The target is phosphoserine phosphatase 1 from Clostridia. The site is a mostly helical surface where a hydrophobic patch lies among charged side chains, bordered by loops and a short stretch of strand.

Target sequence: MTTRLYIARHGQSEWNLENKIQGIQDTNLTETGIRQAQLLAKRLKSEKIDCIYSSDLKRAHETAQIIAQEFGLEVKKIPELREMSFGVWEGLTAEEINKLYKEIYQLWRINPDKAVIEKAETLKEVQKRILIETYNIIEENRGKNILIVSHGTSIKALILGILGIDLSFYPKIRLDNTSLNIIDIKEDGKAVLVLLNDTCHLRSDV

The binder is an antibody Fv that starts as: VH: QVQLQQWGAGLLKPSETLSLTCGVYGESARYGFWSWVRQPPGKRLEWIGEILYRSIANYHPSLKSRVTISLDMSKNQFSLNLTSVTAADTAVYFCARPGKDNITALDPWGQGTLVTVSS VL: DIQMTQSPSFVSASVGDRVTITCRASQGISNILAWYQQKPGKAPKLVIYAVSNLHSGVPSRFSGSGSGTEFTLTISSLQPEDFATYYCQHDFQYWSFGQGTKLEIK

Structure prediction before any mutation:
């Protein structure tokens, strides 16, 4: 029996538009973000989603709620599904970070798994907590189709961890707002990546 | 209260396989990363590796080619296999749980098993 | 790899003394440093986690501080049961332990 993980990044937030690092700051979805979530919900209607979990941060939880309405499901909020805490970088643009924290910013861009940001989590810390919680969710829902709505950095760390890929590969993955990722988990624990960073629901043609 | 108890053979010859088991009591071993740590006589503690349910394992690079950590959910136990032992593998071996409030520290630990590899 | 170096290697002290043990990392690390107490023939016991948080059941005479590359464990008034070996530990890429500081009765 296979457990299927549907993993989505939240819709566009106010700080995505402003190019500001969000971390655990509780920013709101934009009107575009809400529309993206509605389009993802429409796409997922043909899937048999059995349960829905989200980060407790508004941008992720609201994205999940919009989707859950199409299924008549409740969303279970899980703090361990939050974005990486970025500490002193939160609220800053990449330009501001490059000015104020040049060395550590360059390290983050190249080797984020080695970066230590003041008052932040490390990437390994994020990976450990999201792996632990995701496997708790899998065990509680064996053989079911599970939707998890979370954040850019946390989802990358999760996918790399599930697949046994070193965290140094983090910069090689892109996840867009409301992108859909699919991983199948077999009974023996083997994982298969089925879909990565898919945004076909955002196309306006047809 | 979580308790860890460990068992296995303590006397080995060179080239044999070290095999130890840790029983987890008072909670399920499916939650969190469960560790093996060793301590050679008179030396520092040395992390061996860890396992998360569903076969996600991380090993210290110096041991990766020889070590396997496994989890048996039906028995609530996890195990250590270290192949091709030498006298350098003589140590007290501990199993350990990640702390409930801080997964970056280990608490509690098993009682320890002295493993001696004859020269 | 991040190397954890403790100083001093040995401390000889009397009951009631204030003792400070230092752990130095080879590069800057996050605030996920822990301290363990180990008595001969026994498993280590967690004392401090996340630099300064006292583990449940540990007496308030123990405290931790530090950041970056240098961290300390302080015992404010040494008791007979505190004579042991103390290890610092960090979990960055791999779990890494200091070489230990043995605290002996004078």
């Amino acid at each position: 029996m296979t457990t299927r993980l549907y993993i989505a990044r939240h819709g566009q937030s106010e700080w995505n538009l402003e190019n500001k690092i969000q971390g655990i700051q509780d920013t709101n979805l934009t009107e575009t973000g809400i529309r993206q979530a509605q389009l993802l919900a429409k796409r997922l209607k043909s899937e048999k989603i059995d349960c829905i979990y989200s980060s407790d941060l508004k941008r992720a939880h609201e994205t999940a709620q919009i989707i859950a309405q199409e299924f008549g499901l409740e969303v279970k909020k899980i703090p361990e599904l939050r974005e990486m805490s970025f500490g002193v970088w939160e609220g800053l643009t990449a330009e501001e970070i490059n000015k104020l924290y040049k060395e550590i910013y360059q390290l983050w861009r190249i080797n984020p798994d080695k970066a230590v940001i003041e008052k932040a989590e490390t990437l390994k810390e994020v990976q450990k907590r999201i792996l632990i919680e995701t496997y708790n969710i899998i065990e509680e829902n064996r053989g079911k189709n599970i939707l998890i709505v979370s954040h850019g950095t946390s989802i990358k760390a999760l996918i790399l961890g599930i697949l046994g890929i070193d965290l140094s590969f983090y910069p090689k993955i892109r996840l867009d707002n409301t992108s859909l990722n699919i991983i199948d988990i077999k009974e023996d624990g083997k994982a298969v990546l089925v879909l990565l960073n898919d945004t076909c629901h955002l196309r306006s043609d047809v | 209260q979580v308790q860890l108890q460990q068992w296995g053979a303590g006397l080995l010859k060179p080239s044999e396989t070290l095999s130890l088991t840790c029983g987890v009591y008072g909670e399920s071993a499916r939650y969190g990363f469960w560790s093996w740590v060793r301590q050679p006589p008179g030396k520092r503690l040395e992390w061996i590796g860890e396992i998360l349910y569903r076969s996600i394992a991380n090993y210290h690079p110096s041991l990766k080619s020889r070590v396997t950590i496994s989890l048996d959910m039906s028995k609530n136990q996890f195990s250590l296999n270290l192949t091709s032992v030498t006298a350098a593998d003589t140590a007290v071996y501990f199993c350990a749980r990640p702390g409930k409030d801080n997964i970056t520290a280990l608490d509690p630990w098993g009682q320890g098993t002295l493993v001696t590899v004859s020269s | 790899d991040i190397q954890m170096t403790q100083s001093p290697s040995f401390v000889s002290a009397s009951v009631g003394d204030r003792v400070t043990i230092t752990c130095r990392a080879s590069q800057g690390i996050s605030n996920i440093l822990a301290w363990y107490q180990q008595k001969p023939g026994k498993a280590p016991k967690l004392v401090i986690y996340a630099v300064s948080n006292l583990h449940s059941g540990v007496p308030s005479r123990f405290s931790g501080s530090g950041s970056g590359t240098e961290f300390t464990l302080t015992i404010s008034s040494l008791q007979p049961e505190d004579f042991a070996t103390y290890y610092c530990q960090h979990d960055f890429q791999y779990w890494s332990f200091g070489q230990g500081t043995k605290l002996e009765i004078k």

All complexes here are modeled, so structures and outcomes alike are predictions rather than measurements. H: and L: mark the binder's heavy and light chains, and unprefixed residues belong to the target. Numbering is sequential along each chain. Every design is built on and compared with the incumbent, the best design so far.

How does the starting design respond to H:F33Y + L:G28D?

Predicted affinity decreases sharply, and no reliable pose emerges. In the start, H:F33 of CDR-H1 rests against K128 and I132, while L:G28 of CDR-L1 grazes V116. Both mutations put polar groups near nonpolar surfaces, which may be costly, but their effects cannot be separated.

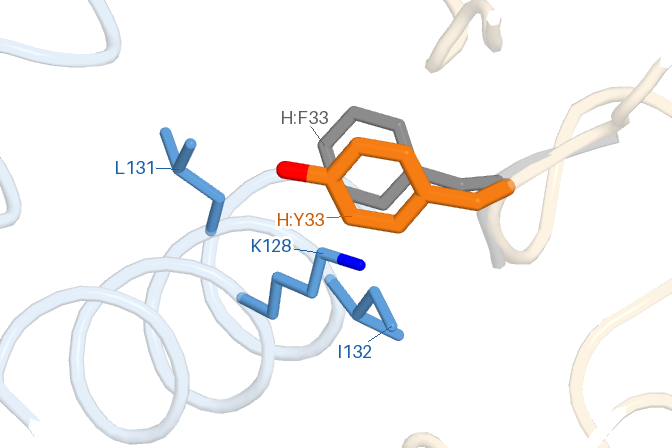
H:F33Y is shown near K128, L131 and I132, with the old side chain gray, the new one orange and target residues blue. Dashes in these pictures mark polar contacts in a single prediction; the text counts only contacts that most of the models share.

What follows from L:I32T + L:Y94S?

This design ranks higher and becomes the incumbent. In CDR-L1, isoleucine leans on E125, whereas threonine only brushes T122 and E125. Either residue at L:94 just reaches K124. Elsewhere, H:T104 meets E125 and H:S55 hydrogen-bonds to the G189 backbone, while H:I103 leaves I132. A smaller, polar neighbor may suit the charged E125, though neither mutation is tested alone.

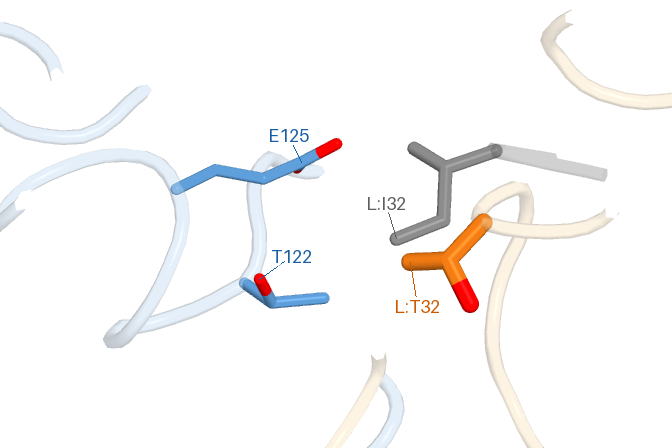
L:I32T is shown beside T122 and E125.

Where does H:I103V + L:Q93D rank?

It scores below the incumbent and is dropped. H:I103 of CDR-H3 contacts both E125 and K128, but the shorter valine retains only K128. In CDR-L3, aspartate keeps the backbone hydrogen bond to K124 and adds a salt bridge to K114. Lost packing may outweigh the new charge pair.

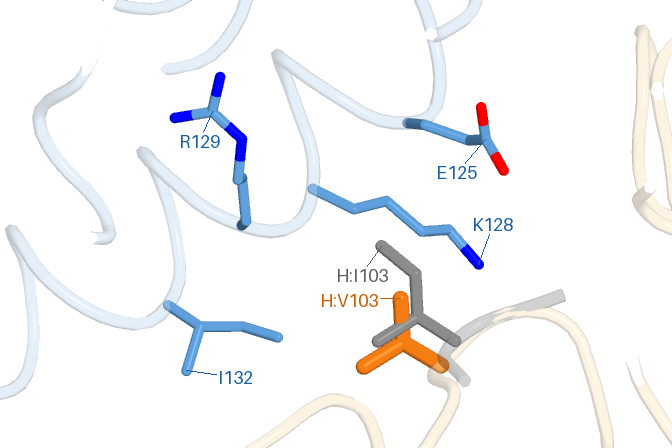
H:I103V is shown with E125, K128, R129 and I132.

How does H:F33Y + H:L52F + H:Y53N fare?

The calculation strongly disfavors it. H:Y33 keeps the partners of phenylalanine, and H:F52 of CDR-H2 covers L131, I132 and Y135 as leucine does. Asparagine at H:53, however, gives up tyrosine's packing against Y135 and E139 and its hydrogen bond to E139. That loss is a plausible cause, although added bulk at the other positions could contribute.

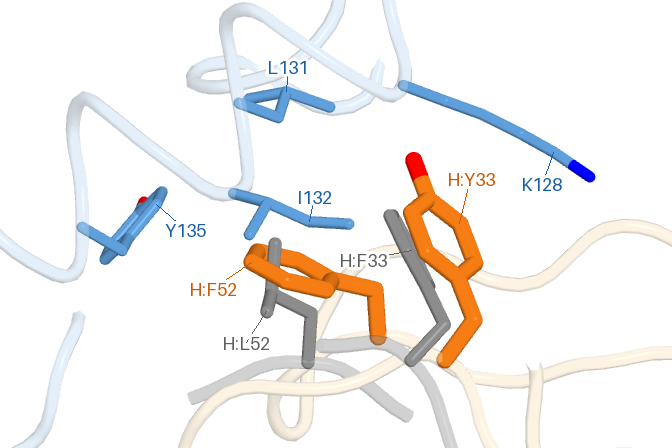
H:L52F and H:F33Y are shown with K128, L131, I132 and Y135.

What is predicted for H:R30S + L:D91R?

It ranks far lower, with no dependable pose. In the incumbent, H:R30 of CDR-H1 pairs with E139, and L:D91 of CDR-L3 bridges K124 and K128. Neither replacement can form those salt bridges, and arginine facing two lysines probably adds repulsion.

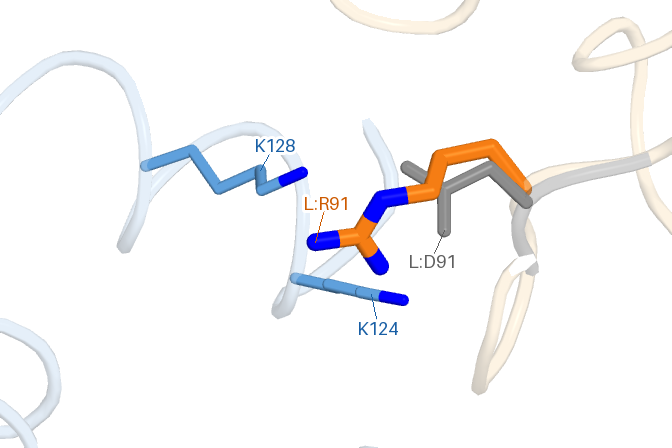
L:D91R is laid onto the earlier design's pose beside K124 and K128.

What does H:S55T + H:P98V do?

Predicted affinity increases, so both mutations are carried forward. Threonine in CDR-H2 sits against G189 and hydrogen-bonds to its backbone, just as serine does. H:98 in CDR-H3 has no lasting target contact before or after. The contacts do not explain this gain.

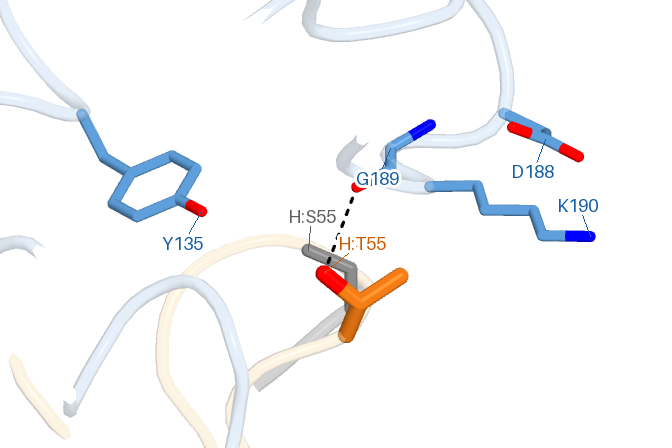
H:S55T is shown near Y135, D188, G189 and K190.

How does H:R30P + L:G28V compare?

It ranks about level, and the incumbent stays. Proline forfeits the arginine's current contacts: a hydrogen bond to N136, packing against E139 and a salt bridge to E140. H:Y53 also loses hold of E139. Valine meets V116 more fully than glycine does, so gains and losses may cancel.

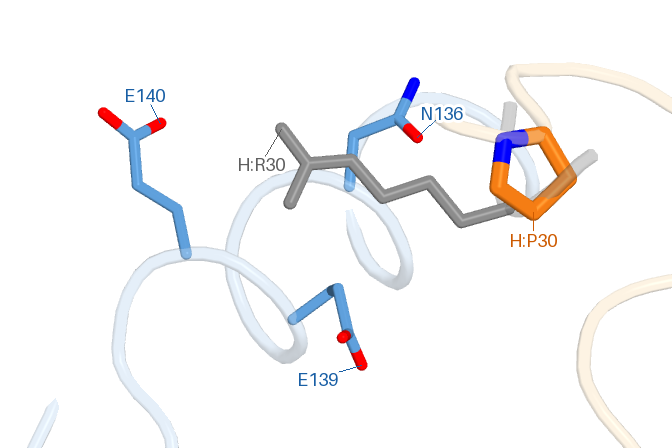
H:R30P is shown with N136, E139 and E140.

What happens with H:L52Y + L:F92K?

The pair is computed to be highly unfavorable, and the complex cannot be placed with confidence. H:L52 normally occupies the hydrophobic patch, while L:F92 of CDR-L3 lies across K114, V116 and T122. Tyrosine may crowd the patch, and lysine would bring positive charge near K114. Either could be responsible.

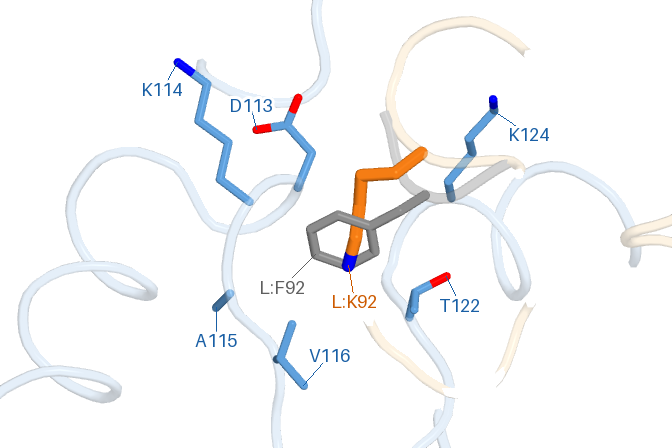
L:F92K is laid onto the earlier design's pose near K114, V116, T122 and K124.

Where does H:L52N + L:S94G land?

It scores far below the incumbent and yields no trustworthy pose. Asparagine is close to leucine in size, but its amide is probably a poor partner for L131, I132 and Y135. L:S94 only skims K124, though glycine there could loosen CDR-L3.

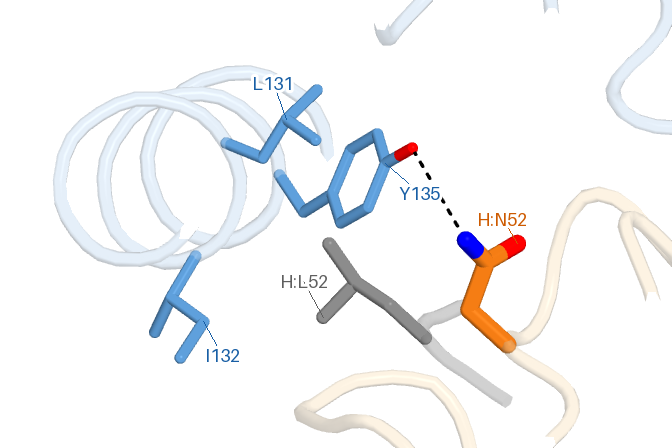
H:L52N is shown with L131, I132 and Y135.

What comes of H:R30S + H:Y31R + H:G32T, all in CDR-H1?

The calculation favors this design, which takes over as incumbent. Serine gives up the salt bridge to E140, but H:R31 now supplies it, along with a backbone hydrogen bond to N136, in place of tyrosine's packing against I132 and N136. H:32 still only grazes I132, and H:I103 gains a backbone hydrogen bond to K128. The arginine may be better placed at H:31, but the credit belongs to the set. H:R30S is tolerated here, which points toward L:D91R in the earlier loss.

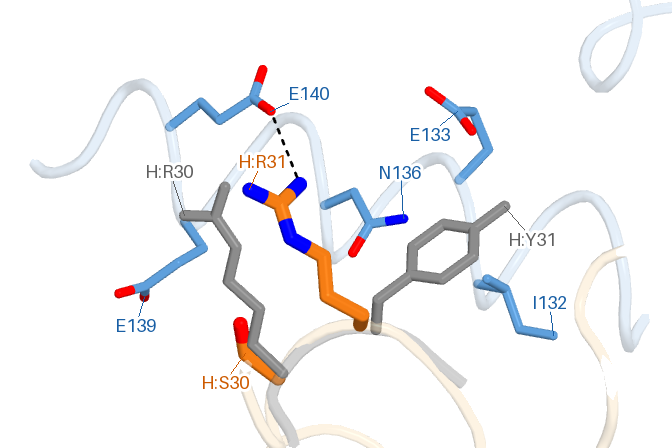
H:Y31R and H:R30S are shown near I132, N136, E139 and E140.

How does H:E50K + H:T55Y score?

It ranks much lower, and the pose shifts. H:E50 of CDR-H2 lightly contacts K128, whereas lysine, perhaps repelled, finds no steady partner. Tyrosine reaches Y135, I185 and G189 and hydrogen-bonds to E139 instead of the G189 backbone. Meanwhile H:L52 loses L131, and H:R31 and H:Y53 lose their hydrogen bonds to N136 and E139. The new contacts seem to displace more useful ones.

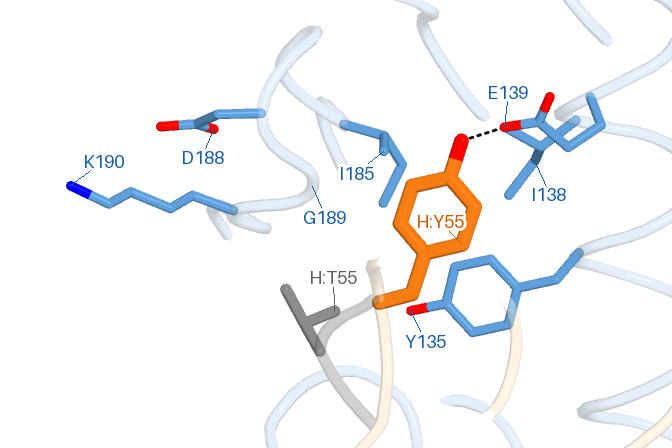
H:T55Y is shown near Y135, E139, I185 and G189.

What is the effect of H:L52G + H:Y53F?

Predicted affinity decreases greatly. Glycine leaves L131, I132 and Y135, and H:F53 takes up those contacts, without tyrosine's hydrogen bond to E139. H:R31 and H:I103 lose their backbone hydrogen bonds too. One ring apparently cannot do the work of both original side chains.

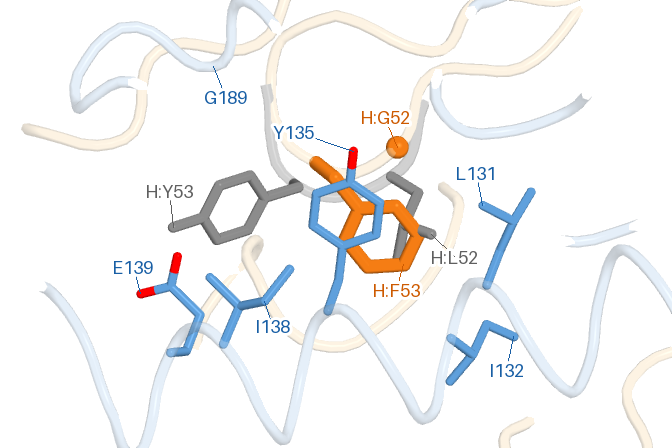
H:Y53F and H:L52G are shown with L131, I132, Y135 and E139.

How does H:L52G + L:W95P turn out?

It is strongly disfavored by the calculation. H:52 again loses the patch, and hydrogen bonds from H:R31, H:R54 and H:T55 disappear. In CDR-L3, a faint contact with K128 becomes a faint one with K124. Proline may distort that loop, but the missing leucine is the recurring suspect.

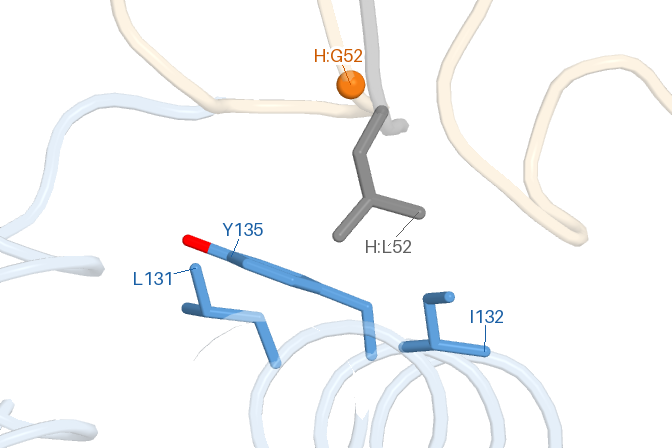
H:L52G is shown beside L131, I132 and Y135.

What does the calculation make of H:W34R + H:R54L?

Predicted affinity is essentially unchanged, so neither mutation is kept. H:34 in CDR-H1 makes no steady target contact either way. In CDR-H2, leucine trades arginine's hydrogen bond to the E187 backbone for packing against D188 and G189, possibly an even exchange.

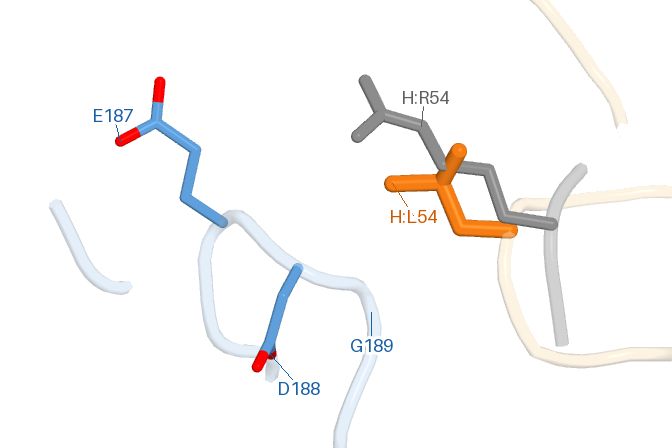
H:R54L is shown with E187, D188 and G189.

The best design carries H:R30S + H:Y31R + H:G32T + H:S55T + H:P98V + L:I32T + L:Y94S. It ranks far above the start, and its interface is predicted with confidence.

Final sequence: VH: QVQLQQWGAGLLKPSETLSLTCGVYGESASRTFWSWVRQPPGKRLEWIGEILYRTIANYHPSLKSRVTISLDMSKNQFSLNLTSVTAADTAVYFCARVGKDNITALDPWGQGTLVTVSS VL: DIQMTQSPSFVSASVGDRVTITCRASQGISNTLAWYQQKPGKAPKLVIYAVSNLHSGVPSRFSGSGSGTEFTLTISSLQPEDFATYYCQHDFQSWSFGQGTKLEIK

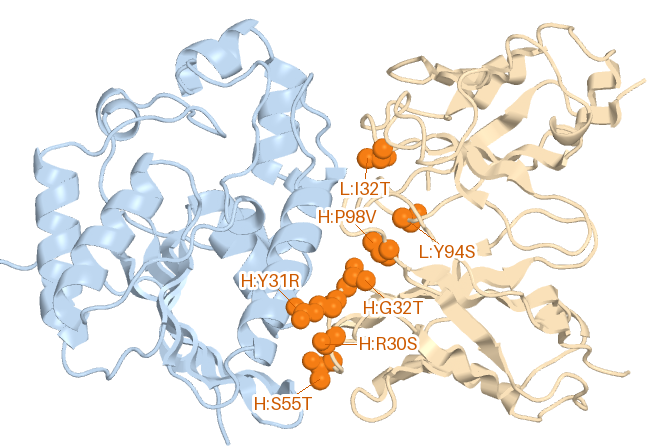
The final complex is shown with the target pale blue, the binder pale orange and side chains that differ from the start as orange spheres.

What, then, does this target want from a binder? The predictions favor a nonpolar center, with leucine at H:52 on L131, I132 and Y135, flanked by H:F33 and H:I56. They favor tyrosine at H:53 for both packing and a hydrogen bond to E139, isoleucine at H:103 along E125, K128 and R129, and phenylalanine at L:92 over V116. Around these, they prefer complementary charges, with aspartate at L:91 facing K124 and K128 and arginine at H:31 facing E140, and small polar residues at H:55 and L:32. H:30 and H:54 appear more tolerant.

The predictions disfavor designs with an aromatic residue, asparagine or glycine at H:52, tyrosine at H:33 or H:55, or positive charge near K114, K124 and K128. Because the mutations all come in groups, each single-position preference remains an inference.